# Design review: a nanobody against a DUF951 domain-containing protein

Target, a DUF951 domain-containing protein from the Terrabacteria group: MKVIAYSVGQLVEMKKGHPCGANCWRIVRVGMDIRIKCIKCGRSVLIPRSRFDRRLKRIISEEELQEK

Starting nanobody (VHH): QVQLVESGGGVVQPGRSLRLSCAASGSDFIIWIMGWYRQAPGKQRELVASIDLDLGTTNYADSVKGRFTISRDNSKNTMYLQMNSLKPEDTAVYYCYAQAAYIDSSGKVTLYRYWGQGTQVTVSS

This is the structural model for those sequences.
Amino acid sequence: MKVIAYSVGQLVEMKKGHPCGANCWRIVRVGMDIRIKCIKCGRSVLIPRSRFDRRLKRIISEEELQEK
Amino acid sequence: QVQLVESGGGVVQPGRSLRLSCAASGSDFIIWIMGWYRQAPGKQRELVASIDLDLGTTNYADSVKGRFTISRDNSKNTMYLQMNSLKPEDTAVYYCYAQAAYIDSSGKVTLYRYWGQGTQVTVSS
Repeated sequence: MKVIAYSVGQLVEMKKGHPCGANCWRIVRVGMDIRIKCIKCGRSVLIPRSRFDRRLKRIISEEELQEK
Repeated sequence: QVQLVESGGGVVQPGRSLRLSCAASGSDFIIWIMGWYRQAPGKQRELVASIDLDLGTTNYADSVKGRFTISRDNSKNTMYLQMNSLKPEDTAVYYCYAQAAYIDSSGKVTLYRYWGQGTQVTVSS
């Protein structure tokens, strides 16, 4: 099993988008389960870690933020 | 887009305090993190403090931990940095920053980091 280190505050894209039309989530809790919060509507879901690993599309790095 | 307005910088003696403020304004953006970086002459810009606007969690550079406190006004997009026990090595330009998301009509998310113009803090005898 690949070990992925997650941190609170990371932005993630999931393989399946949220019904509000956005697919950007923020990790708000890391433990045995992962809690993510939709950045657009604020909906929060708690996902078992193994399920989160399978559904994760990518972690959005801070280098992807466009400077303004 | 987001605009950041800083205030509170100045010249103070060692051991004194200053409070910096940063007000964020803008439409169609979601701001989830605000914070402060600083840059002294000849040095790289370094993180000083950050705050998560939803969770309230804070993060501090080791060099300021215990002396600086970041906070926010819950009713406003305004962030504060209380700087106590100031030392000459705290002398720098302090930049407010914000991490924000723009979501277009198709649902595509673009992430931005916004910077303030900077405010000078000088700690000198």

Residues are numbered sequentially along each chain, not by an antibody scheme. In the starting complex, binder CDR1 and CDR2 met target strands carrying L11, R26, V28 and K37. CDR3 reached the target's loop residues C24, I39 and K40, and paired backbone to backbone with its C-terminal strand, Q66 to K68.

All structures, and all judgments of whether binding rose, fell or held, came from computation rather than measurement. Each design was made from, and compared with, the best one so far, called the reference.

## T110S

Binder T110, in CDR3, only grazed target Q66. Relative to the reference, T110S made the predicted interaction neither stronger nor weaker, and it was set aside. Serine grazed Q66 in the same way, so threonine's extra methyl group probably contributed little.

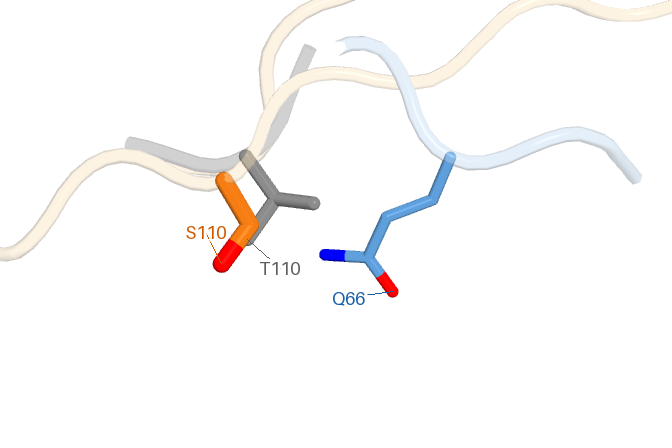
T110S beside target Q66, with the old side chain in gray, the new one in orange and the target in blue. In every panel, a dashed line is a polar contact in that particular model; the discussion ignores those that don't recur across predictions.

## Q99E

Binder Q99, at the base of CDR3, rested against target L65. Q99E was predicted to leave the nanobody neither a tighter nor a looser binder, and glutamine stayed. Glutamate, nearly the same shape, kept the L65 contact while placing a negative charge near target E62. Any repulsion was apparently mild, perhaps screened by water.

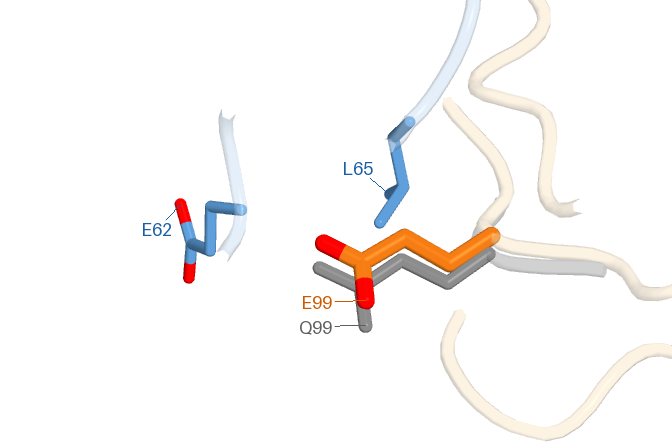
Q99E with target E62 and L65.

## I30K

Binder I30, in CDR1, lay against target I39 and K40. The I30K mutation helped predicted binding and became the reference. Lysine retained the packing on K40 but not on I39, and binder L55 gained contact with target V8. These contacts did not clearly explain the gain. A flexible, polar side chain may have suited the edge of the site, or let the neighboring loop settle differently.

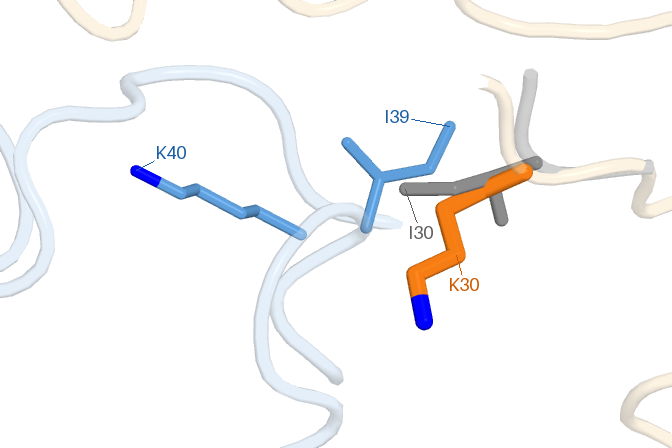
I30K with target I39 and K40.

## G107N

Binder G107, in CDR3, made only glancing contact with target G21, A22 and K40. G107N counted as an upgrade to modelled binding and was carried forward. Asparagine packed against G21 and hydrogen-bonded to K40. Glycine has no side chain to offer, so the likely benefit was a short polar group that could both reach the target loop and pair with the lysine.

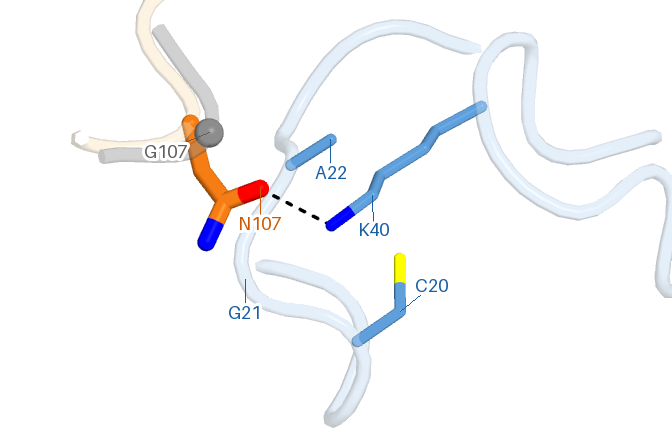
G107N with target C20, G21, A22 and K40.

## F29D+G56D+T110S

Binder F29 in CDR1 and G56 in CDR2 had no persistent target contacts, while T110 brushed target Q66. Together, the three mutations made the predicted interaction stronger than in the reference, and all were kept.

Neither aspartate made steady contact, S110 still only brushed Q66, and binder K30 lost its packing on target K40. The contacts therefore offered no explanation. Added negative charge may have complemented the basic target surface around R26, K37 and K40. T110S had been neutral in an earlier background, but neither aspartate was tried alone, so the credit belonged to the set.

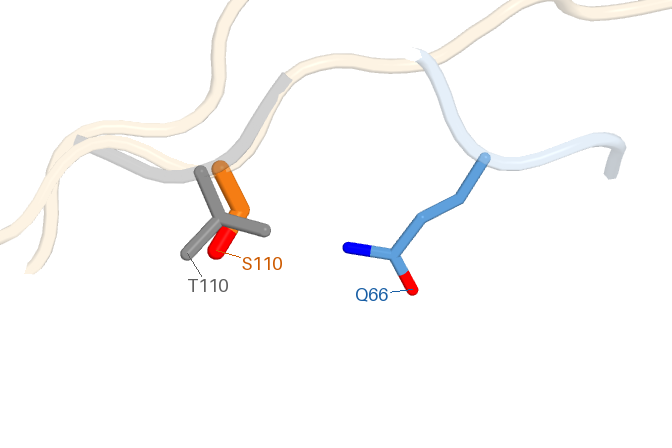
T110S, one of the three mutations, with target Q66.

## L55M

Binder L55, in CDR2, sat against target V8 and V28. L55M likely left binding about as tight as in the reference, and leucine was retained. Methionine touched both valines, and binder L111 picked up contact with target L11. This small nonpolar patch seemed to accept either aliphatic side chain, as they are similar in volume.

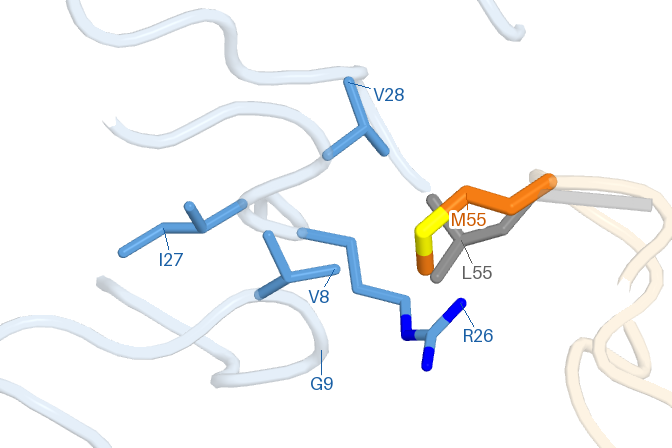
L55M with target V8, G9, R26, I27 and V28.

## W32N

Binder W32, in CDR1, spanned target L11, R26 and I39. The W32N mutation severely hurt predicted binding and was rejected. The complex could no longer be modelled with confidence, leaving no new contacts to interpret. Tryptophan's broad ring can cover aliphatic residues and lie against an arginine at once. A small, polar asparagine probably left that surface uncovered and removed a central anchor.

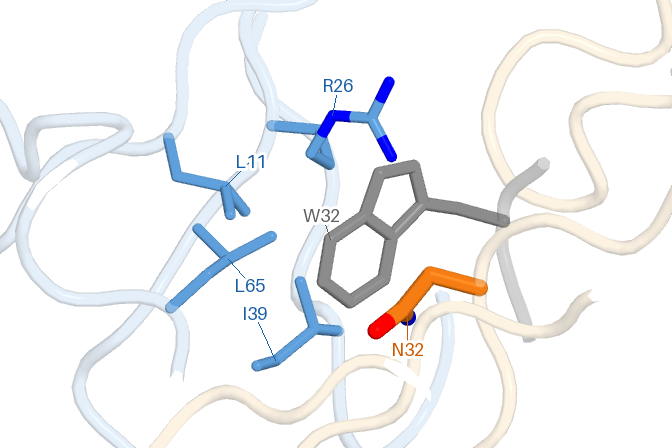
W32N with target L11, R26, I39 and L65.

## K30F

By now, binder K30 touched target I39 and K40 only lightly. K30F amounted to a downgrade in predicted binding, so lysine stayed. Phenylalanine did pack against K40, but closer contact brought no benefit. Both hydrophobic residues seen here, isoleucine and phenylalanine, fared worse than lysine, suggesting a partly exposed position better served by a polar side chain.

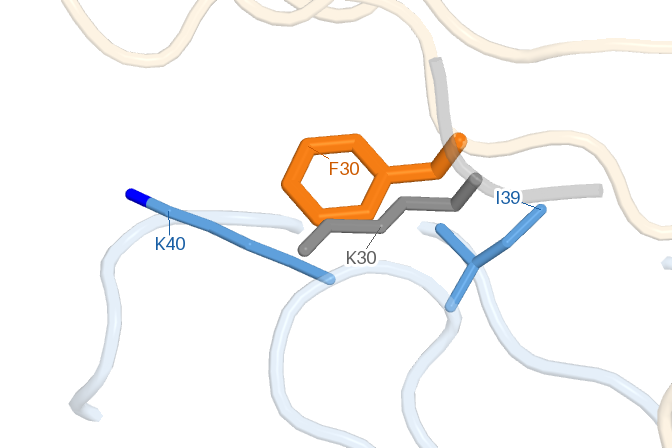
K30F with target I39 and K40.

## I33L

Binder I33, next to W32 in CDR1, had no lasting contact with the target. I33L left the computed interaction about as strong as in the reference and was not adopted. Leucine also stayed clear of the target, as might be expected of a conservative swap outside the contact surface. A backbone hydrogen bond between binder framework residue W115 and target K68 disappeared without evident cost.

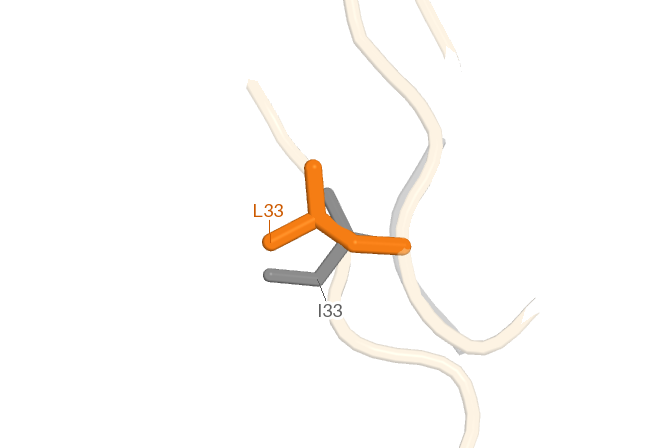
I33L, with no target residue close enough to be drawn.

## Q99K

Binder Q99 still lay on target L65. Q99K was expected to bind neither more tightly nor more loosely than the reference, which stood. Lysine kept the L65 contact and formed a salt bridge with target E62, while binder W32 also reached L65.

Neutral, negative and positive side chains had now performed alike here. All three packed on L65, and charge seemed to matter little, perhaps because an exposed salt bridge barely repays the cost of displacing water.

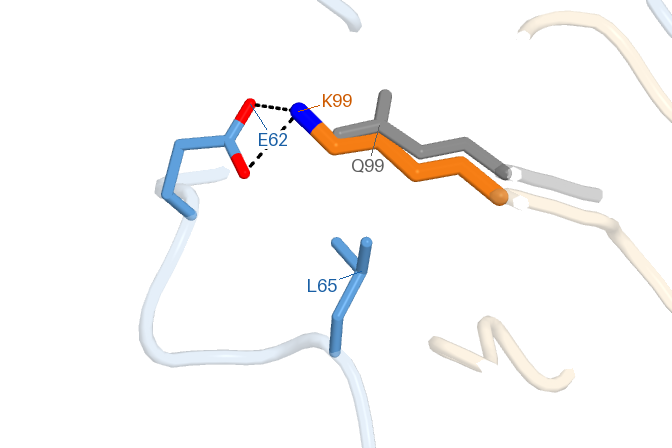
Q99K with target E62 and L65.

## D52F+N107S+V109A

Binder D52, in CDR2, formed a salt bridge with target R26. In CDR3, N107 contacted target G21 and hydrogen-bonded to K40, while V109 rested on target C24. The combined change hurt predicted binding badly and was discarded.

F52 lost the salt bridge and lay against target V8 and G9. S107 kept the K40 hydrogen bond and packed on G21 and A22, and A109 still touched C24. Elsewhere, binder L111 gained target L11, but packing was lost between binder W32 and target I39, binder D54 and target K37, and binder L55 and target V8. Replacing R26's charged partner with a bulky ring was the most plausible cause, although no design isolated it.

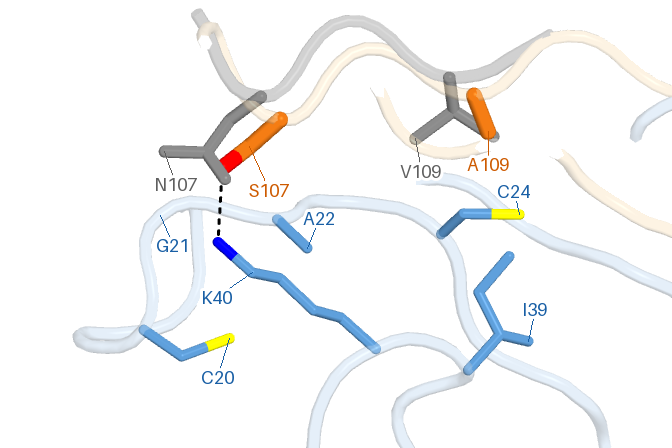
N107S and V109A with target C20, G21, A22, C24, I39 and K40.

## A101K+N107G+Y112K

All three positions lay in binder CDR3: A101 against target I39, N107 against target G21 and K40, and Y112 along target Q66 and K68. The set was a major downgrade to predicted binding and was dropped.

No reliable binding arrangement emerged, so any explanation rested on chemistry alone. A long, charged lysine may not have fitted where alanine met I39, glycine could not supply the side-chain hydrogen bond to K40, and a lysine at 112 may have repelled K68. This design could not separate those effects.

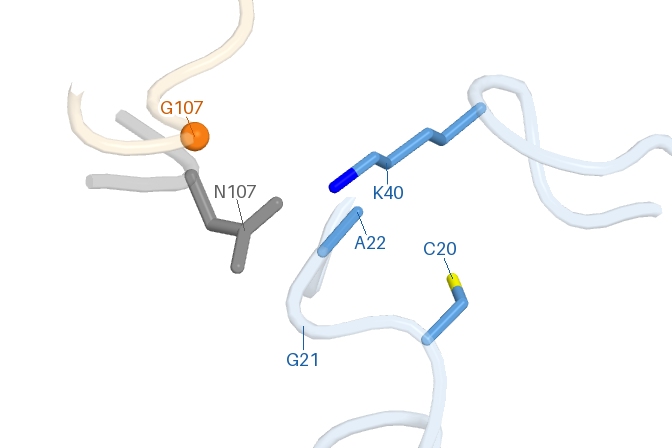
N107G, one of the three mutations, with target C20, G21, A22 and K40.

## Y112R

The ring of binder Y112 lay over target Q66 and K68. Relative to the reference, Y112R made the predicted interaction weaker, and tyrosine was kept. Arginine still packed on K68 but lost Q66 and brought two positive charges close together. Binder R113 lost its hydrogen bond to the backbone of target E62, and binder W115 its backbone bond to K68, though binder L111 gained target L11. Repulsion and the loss of a flat ring over the target strand probably both contributed.

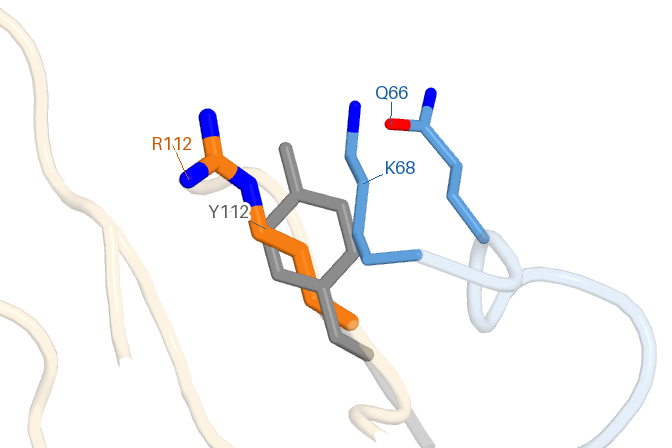
Y112R with target Q66 and K68.

## L55I+N107D+Y112H

Binder L55 covered target V8 and V28, N107 engaged target G21 and K40, and Y112 covered target Q66 and K68. These mutations together likely made the nanobody a looser binder than the reference, and none was retained.

Each replacement kept its partners, and D107 turned the K40 hydrogen bond into a salt bridge. The backbone bond from binder W115 to K68 was lost, but that had been harmless with I33L. Isoleucine's branching, histidine's smaller ring or the cost of desolvating aspartate could each have been responsible, and the contacts did not distinguish them.

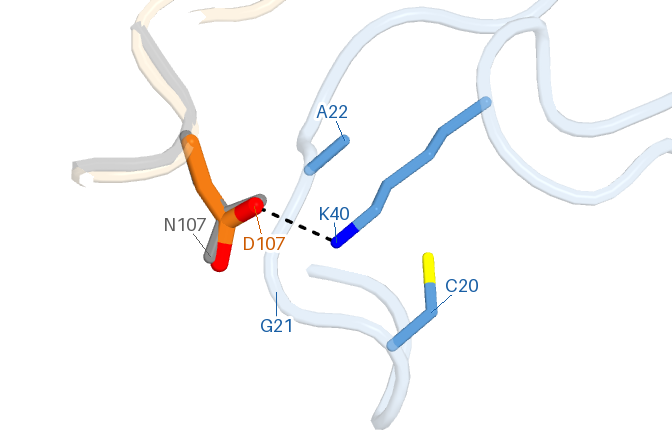
N107D, one of the three mutations, with target C20, G21, A22 and K40.

## N107G

Binder N107 sat against target G21 and hydrogen-bonded to K40. Reverting it alone to glycine hurt predicted binding, so asparagine remained. Glycine merely skimmed G21 and A22 and lost the K40 bond, supporting the earlier reading of G107N. The loss was smaller than with A101K+N107G+Y112K, implying that one or both lysines had done further damage there.

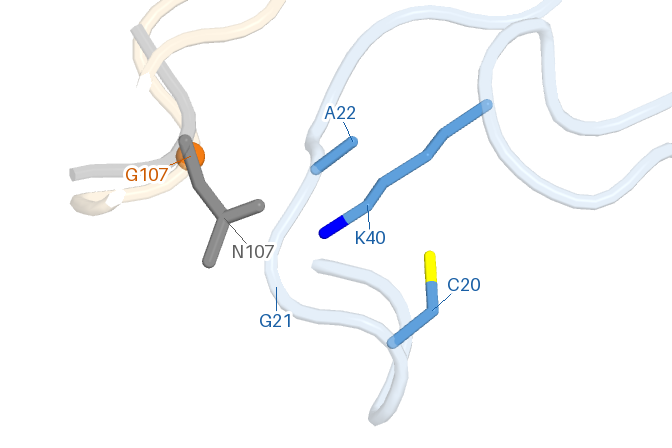
N107G with target C20, G21, A22 and K40.

## L55Y

Binder L55 bridged target V8 and V28. L55Y was a steep downgrade to modelled binding and was not kept. Tyrosine touched V28 but lost V8, and a new contact between binder L111 and target L11 did not compensate. Since methionine had been tolerated, the patch probably needed a pliable aliphatic side chain and could not seat a large, rigid ring with a polar tip.

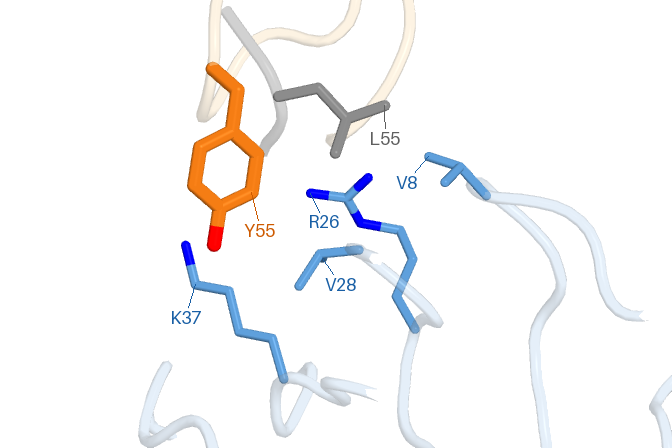
L55Y with target V8, R26, V28 and K37.

## Y114G

Binder Y114, at the end of CDR3, leaned on target K68. Y114G made the predicted interaction neither stronger nor weaker, leaving the reference unchanged. Glycine hardly reached K68, and binder W115 lost its backbone bond to that residue. Meanwhile, binder Q1 gained contact with K68, and binder K30 packed on target I39 and hydrogen-bonded to the backbone of K40. The ring was either dispensable or offset by these new contacts.

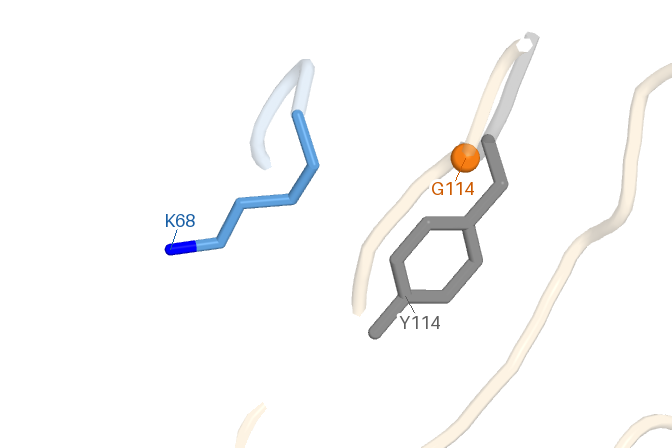
Y114G with target K68.

## The best design

The best design carried F29D+I30K+G56D+G107N+T110S. It was predicted to bind far better than the starting nanobody, with moderate confidence in the modelled interface.

Final sequence: QVQLVESGGGVVQPGRSLRLSCAASGSDDKIWIMGWYRQAPGKQRELVASIDLDLDTTNYADSVKGRFTISRDNSKNTMYLQMNSLKPEDTAVYYCYAQAAYIDSSNKVSLYRYWGQGTQVTVSS

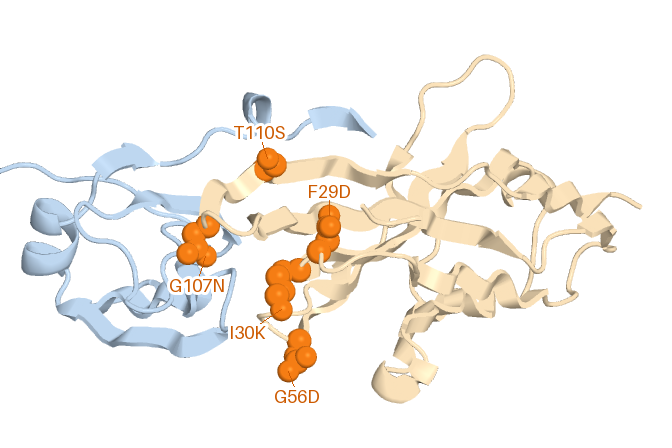
The final complex, with the target in pale blue, the binder in pale orange and side chains that differ from the start as orange spheres.

## What this target wants

The predictions favored a large aromatic at binder position 32, covering target L11, R26 and I39, and leucine or methionine at 55, against target V8 and V28. Binder D52 and D54 supplied acidic partners for target R26, with D54 also reaching K37, though neither was tested alone. At binder 107, asparagine was preferred to glycine, apparently for its packing on target G21 and its hydrogen bond to K40.

Along the target's C-terminal strand, tyrosine was favored at binder 112, over target Q66 and K68. Its neighbors were never varied but look worth preserving: binder L111 and R113 paired with the strand's backbone, L111 packed on target I60 and L65, and R113 formed salt bridges with target E62 and E67.

At the margins, the predictions preferred lysine to hydrophobic residues at binder 30 and favored aspartates at 29 and 56 as part of a set. Binder positions 33, 99, 110 and 114 tolerated the substitutions tried. The computed results argued against a small polar residue at 32, tyrosine at 55, glycine at 107 and positive charge at 112 and, less certainly, against bulky replacements for D52 or A101. An added salt bridge or packing contact did not by itself signal better predicted binding.